# Side-chain substitutions in a minibinder against citrate lyase acyl carrier protein

The target is bacterial citrate lyase acyl carrier protein.

Target sequence: MEIIKDALAGTLESSDVMVRIGPCDEPGIHLELESLVKQQFGNAIERVARETLAKLGVERAHVVIDDKGALECVLRARVQAAVMRAAEQTEIQWGAI

Starting binder sequence: QSIFEILRELLKEFKKNPKDKKTRKKLRKIAKKLKKSGEKILAQFVERLLKTEDPEMRFYLREVIKSFL

Structure prediction before any mutation:
């Protein structure tokens, strides 16, 4: 799945996470993370985000995550929504969810 | 009231009672309107929500839909 435009999902409210995704010419996922719990959970947040992007077939993107204590399933949902907004594909692969 | 505002309220009703036939009928109608308006991705998530019985997957799908609203 190719990221062709900037997109956002989520909010900066308590227990939410804001995910921004945009196109990147460099290979790989270029991720910036801020989190209220970065010291304790930053590696887990990054891993979940990268796993979700990989399942969706995203190989190149700039990703900015601003976490306010979101559950992992909420993070996955925000990443999914941001990717779907930023890509042109209209077909969902339900097996990868 | 926009179609997105209507959907947001229907999601709240669905969360409270996912088996309510009136709410489910309204959600099916909204999904059809979304397809016609070009919101194909959002419509697919609404349709999937209606077919899903697992509470954890319902929670996930509601959160994905909310991200579009």
């Amino acid at each position: 799945m190719e990221i062709i435009k900037d997109a956002l999902a989520g909010t900066l409210e308590s227990s939410d996470v804001m995910v921004r995704i945009g196109p990147c010419d460099e290979p790989g996922i270029h991720l910036e993370l801020e989190s209220l719990v970065k010291q304790q959970f930053g590696n887990a947040i990054e891993r979940v985000a990268r796993e979700t992007l990989a399942k969706l077939g995203v190989e190149r993107a700039h990703v900015v995550i601003d976490d306010k204590g979101a559950l992992e399933c909420v993070l996955r949902a925000r990443v999914q929504a941001a990717v779907m907004r930023a890509a042109e594909q209209t077909e969902i692969q339900w097996g990868a969810i | 009231q926009s179609i997105f505002e209507i959907l947001r309220e229907l999601l709240k009703e669905f969360k409270k009672n996912p088996k309510d036939k009136k709410t489910r009928k309204k959600l099916r109608k909204i999904a059809k309107k979304l397809k016609k308006s070009g919101e194909k991705i959002l419509a697919q998530f609404v349709e999937r929500l209606l077919k899903t019985e697992d509470p954890e997957m319902r929670f996930y799908l509601r959160e994905v839909i909310k991200s579009f609203l």

All structures and outcomes here are computed predictions, not laboratory measurements.

## Round 1: S67D

Which direction does binding move with S67D?

Prediction: Sharply downward. S67, on the binder's fourth helix, hydrogen-bonds to target R78 and makes a backbone hydrogen bond with target R85. Aspartate might seem a natural partner for arginines, yet the variant has no reliable placement on the target. Perhaps the site needs serine's small, neutral side chain. The starting design stays.

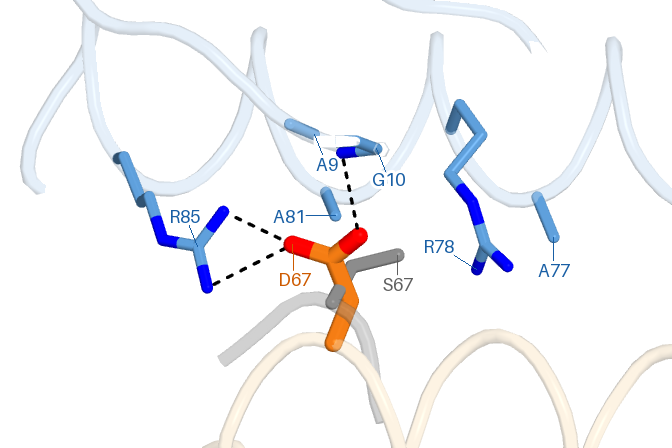
S67D, with the old side chain gray, the new one orange, and target residues including R78, A81 and R85 blue. Dashes in these pictures mark polar contacts in a single prediction; the text goes by what most predictions agree on, which may be fewer bonds.

## Round 2: Y60F

What is the expected affinity change for Y60F?

Prediction: An increase. On the fourth helix, Y60 rests against target R76, A77 and I97 and hydrogen-bonds to Q80. Phenylalanine gives up that bond, keeps the other contacts and packs against target C73 and Q80, while binder F59 reaches target L71. A plain ring seems to suit this partly nonpolar site. Y60F is carried forward.

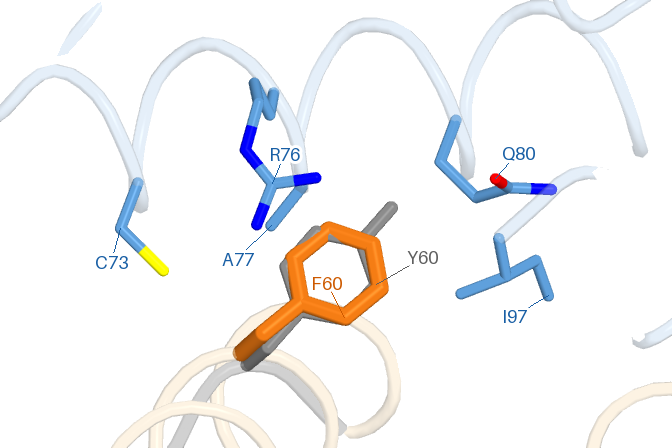
Y60F among target C73, R76, A77, Q80 and I97.

## Round 3: E63W

Does E63W raise binding?

Prediction: It doesn't; it lowers it. E63, a turn further along the helix, lies against target V74 and holds R78 through a salt bridge and a backbone hydrogen bond. Tryptophan touches both residues but makes neither bond, and its extra surface apparently cannot compensate. E63 stays.

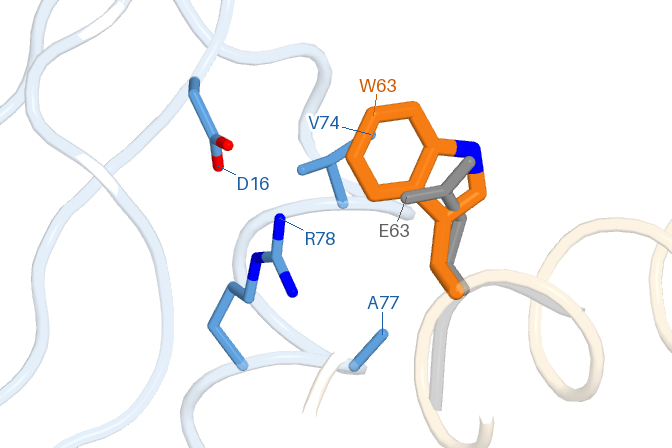
E63W near target D16, V74, A77 and R78.

## Round 4: F68W

Which way does binding move with F68W?

Prediction: Upward. Near the end of the fourth helix, both rings lie against target A81 and R85. The broader indole may cover the alanine and the long arginine side chain more fully, though the unchanged partners leave the cause open. The best design so far becomes Y60F+F68W.

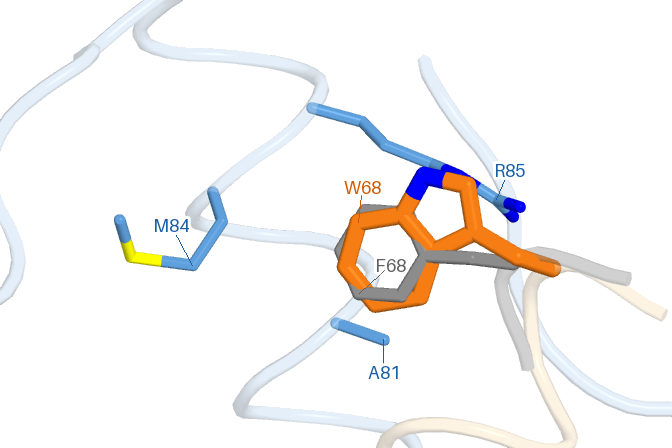
F68W beside target A81, M84 and R85.

## Round 5: E63Q

What affinity change is expected from E63Q?

Prediction: A large decrease. Glutamine has nearly the shape of glutamate but lacks the charge for a salt bridge with target R78, and no dependable complex emerges. Together with E63W, this suggests that the negative charge matters here. The substitution is dropped.

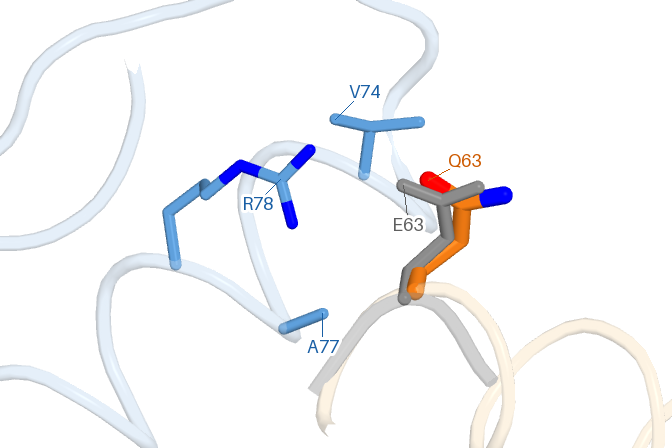
E63Q with target V74, A77 and R78.

## Round 6: F45Y

Does F45Y strengthen binding?

Prediction: It does. F45, on the binder's third helix, sits among target Q80, M84, I92, W94 and I97. Tyrosine keeps all but I97 and adds a hydrogen bond to Q80, a plausible source of the gain. That gain comes even though binder K66 now lies near the similarly positive target R78. The best design so far becomes F45Y+Y60F+F68W.

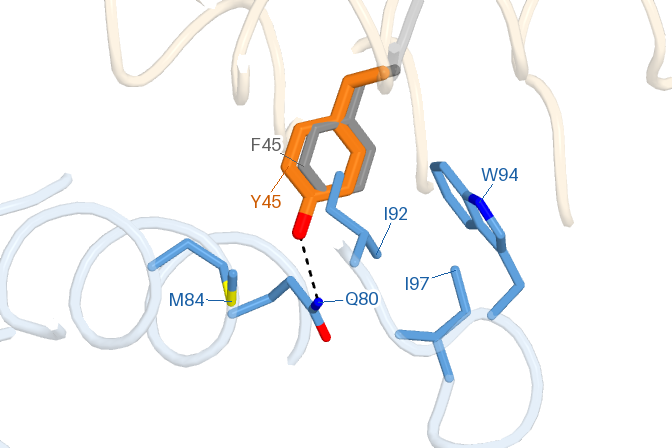
F45Y among target Q80, M84, I92, W94 and I97.

## Round 7: F60V

Which direction does F60V take binding?

Prediction: Steeply downward. The F60 ring spans target C73, R76, A77, Q80 and I97. With valine, the binder finds no convincing docked position. Valine is nonpolar too, but probably too short to bridge those residues. F60 stays.

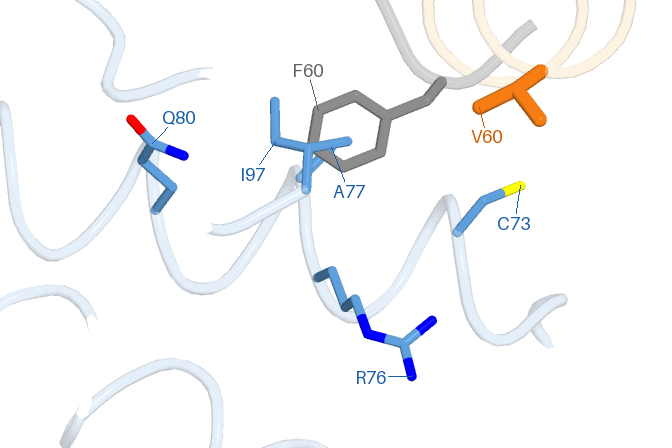
F60V with target C73, R76, A77, Q80 and I97.

## Round 8: F60L

What is the expected affinity change for F60L?

Prediction: A large decrease. Leucine is longer than valine and more comfortable in a helix, yet the binder's placement is again uncertain. Hydrophobicity alone seems insufficient: a branched chain may not reproduce the fit of a flat ring against target R76 and A77. Leucine is not kept.

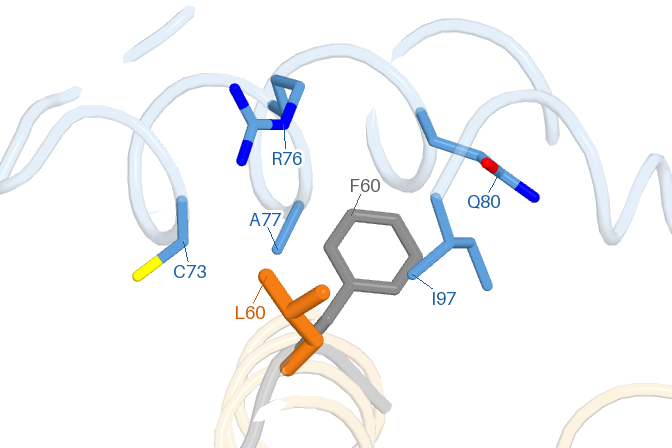
F60L with target C73, R76, A77, Q80 and I97.

## Round 9: F60E

Does F60E raise binding?

Prediction: No, it lowers it. Glutamate lies against target R76 and forms a salt bridge with it, but loses the ring's other partners. Binder K66 also no longer sits close to target R78. The new charge pair may explain why the loss is milder than with valine or leucine, but F60 stays.

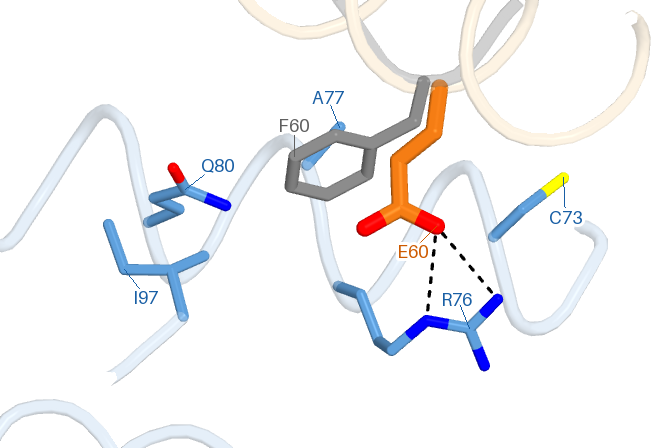
F60E with target R76 and the surrounding C73, A77, Q80 and I97.

## Round 10: E56R

Where does binding move with E56R?

Prediction: Nowhere; it stays about flat. E56, on the fourth helix, only grazes target C73, and arginine finds no lasting partner. Reversing the charge probably matters little at the edge of the interface. The best design so far keeps E56.

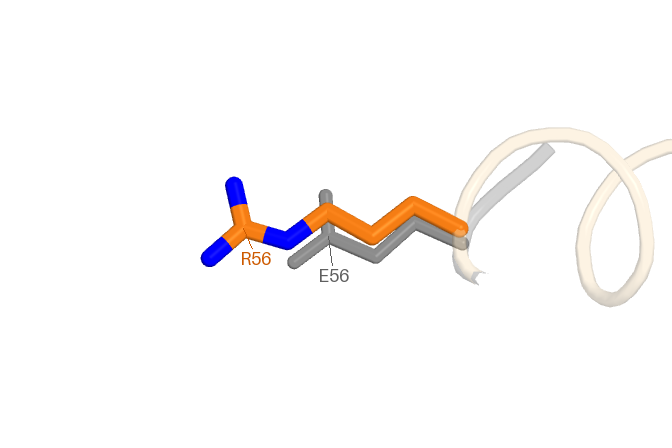
E56R, with no target residue near enough to be drawn.

## Round 11: V64T

How is affinity expected to change with V64T?

Prediction: It falls a long way. V64, on the fourth helix, fits against target A77 and Q80. Threonine swaps a methyl for a hydroxyl and only brushes them. Binder Q44 also loses its hydrogen bonds to the target backbone, and binder I41 leaves target M84, although binder F59 and W68 gain contacts. A polar group seems poorly suited to this snug spot, and V64 stays.

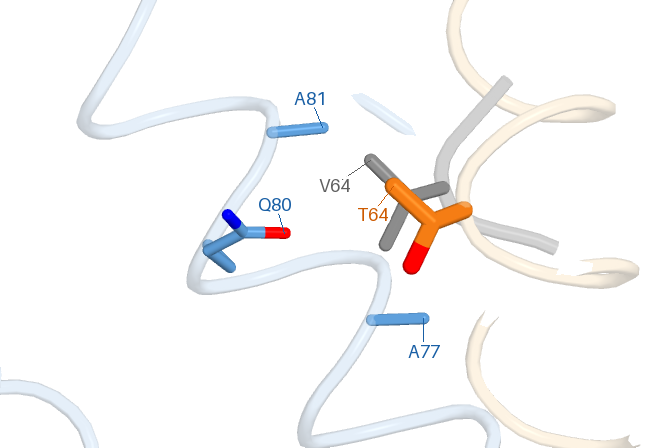
V64T facing target A77, Q80 and A81.

## Round 12: Y45W

Does Y45W improve binding?

Prediction: It doesn't; it lowers it greatly. Tryptophan still meets target Q80, I92 and W94 and trades M84 for I97, but the hydrogen bond to Q80 disappears. Binder Q44 loses its backbone partners and binder F60 loses target Q80, despite added contacts for binder F59 and W68. The bigger ring may push its neighbours out of position. Y45 stays.

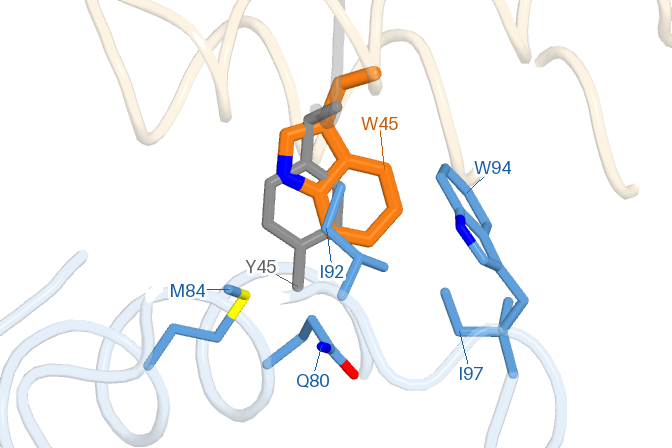
Y45W among target Q80, M84, I92, W94 and I97.

## Round 13: Q44E

Which direction does binding move with Q44E?

Prediction: Downward. From the third helix, Q44 hydrogen-bonds to the backbone of target loop residues T90 and I92. Glutamate merely skims target I92 and W94. Binder I41 and F59 gain contacts, while binder Y45 stops packing against target Q80 and M84. Unlike an amide, a carboxylate cannot donate a hydrogen bond to a backbone carbonyl, which may account for the loss. Q44 is retained.

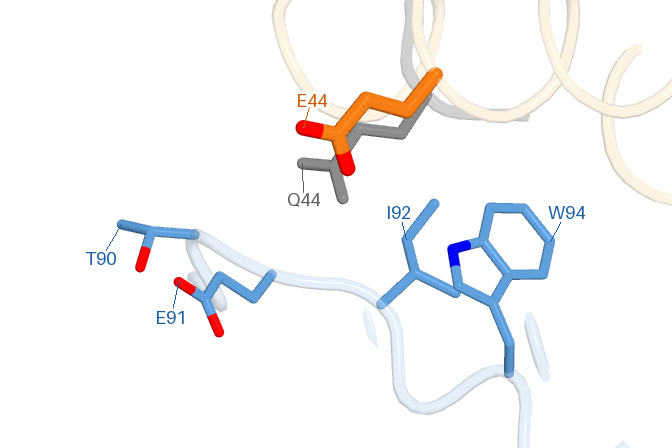
Q44E beside target T90, E91, I92 and W94.

## Round 14: V64F

What is the expected affinity change for V64F?

Prediction: A large decrease. Phenylalanine keeps target Q80 but leaves A77 for A81 and M84. Binder F59 and W68 gain contacts, yet binder Q44 loses its bond to target I92 and binder Y45 its packing against Q80. The ring is probably too bulky; taken with V64T, this points to a site suited to something both small and nonpolar. V64 stays.

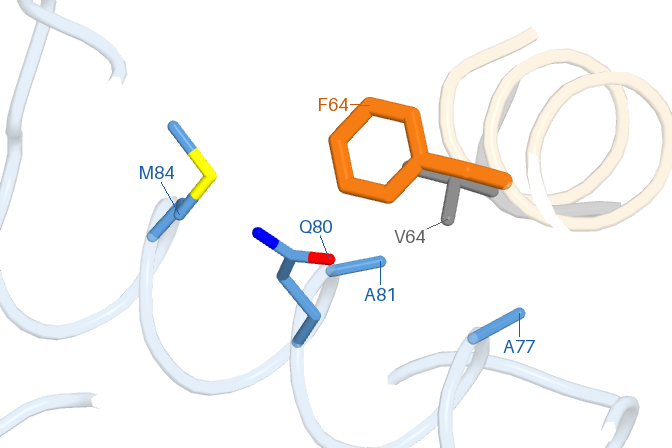
V64F facing target A77, Q80, A81 and M84.

## Round 15: F60Q

Does F60Q raise binding?

Prediction: No, it lowers it sharply. Of the ring's partners, glutamine keeps only target C73, and the binder shifts on the target. Some new contacts form, but binder I41 leaves target T90 and I92, and binder Y45 loses its hydrogen bond to target Q80. A flexible polar chain seems unable to seat the helix as the ring does. F60 remains.

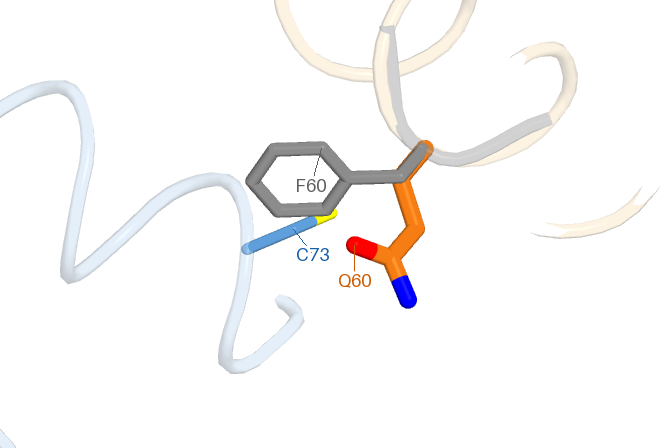
F60Q beside target C73, with the old binder overlaid on the new pose.

## Round 16: F60W

Which way does binding move with F60W?

Prediction: Far downward. Tryptophan retains target C73, A77, Q80 and I97 but loses R76. Binder I41 and Q44 gain loop contacts, while binder Y45 no longer packs against target Q80. These modest changes do not fully explain so large a drop, though the indole may be too big for the site. F60 is kept.

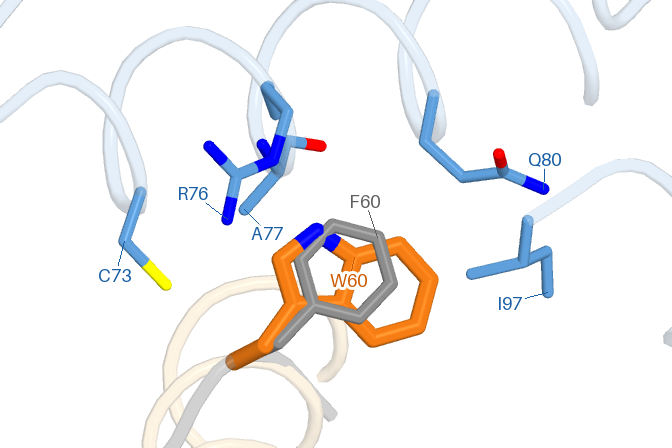
F60W with target C73, R76, A77, Q80 and I97.

## The resulting design: F45Y+Y60F+F68W

The best design overall is F45Y+Y60F+F68W. It is predicted to bind far better than the starting design, and its interface is modelled with confidence.

Final binder sequence: QSIFEILRELLKEFKKNPKDKKTRKKLRKIAKKLKKSGEKILAQYVERLLKTEDPEMRFFLREVIKSWL

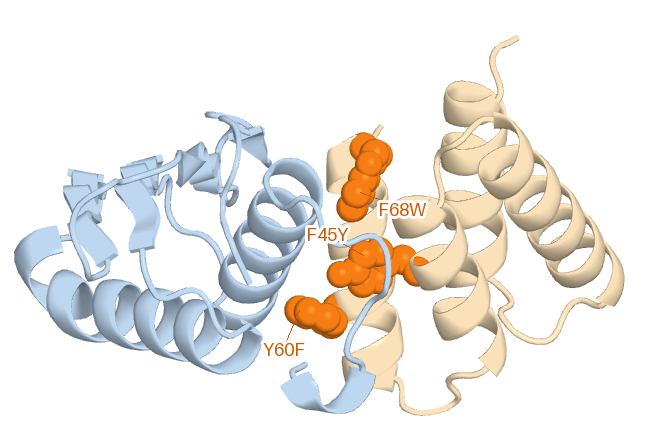
The whole final complex, with the target pale blue, the binder pale orange and the F45Y+Y60F+F68W side chains as orange spheres.

## What this target wants from a binder

The predictions favor a binder that covers the target's helical face from C73 to R85 with closely fitted side chains: phenylalanine at binder position 60, a small nonpolar valine at 64 and tryptophan at 68. At 45 they favor tyrosine, which combines packing with a hydrogen bond to target Q80. Binder I41, R48, M57 and F59 add further packing, though no substitution tests them.

Around this core, the favored polar residues are glutamate at 63 for the salt bridge with target R78, serine at 67 for hydrogen bonds with target R78 and R85, and glutamine at 44 for the backbone of the target's loop.

The predictions argue against removing the charge at 63, placing an acid at 44 or 67, adding polarity or bulk at 64, and giving up the ring at 60. They also favor choosing ring size site by site: tryptophan improves predicted binding at 68 but greatly weakens it at 45 and 60.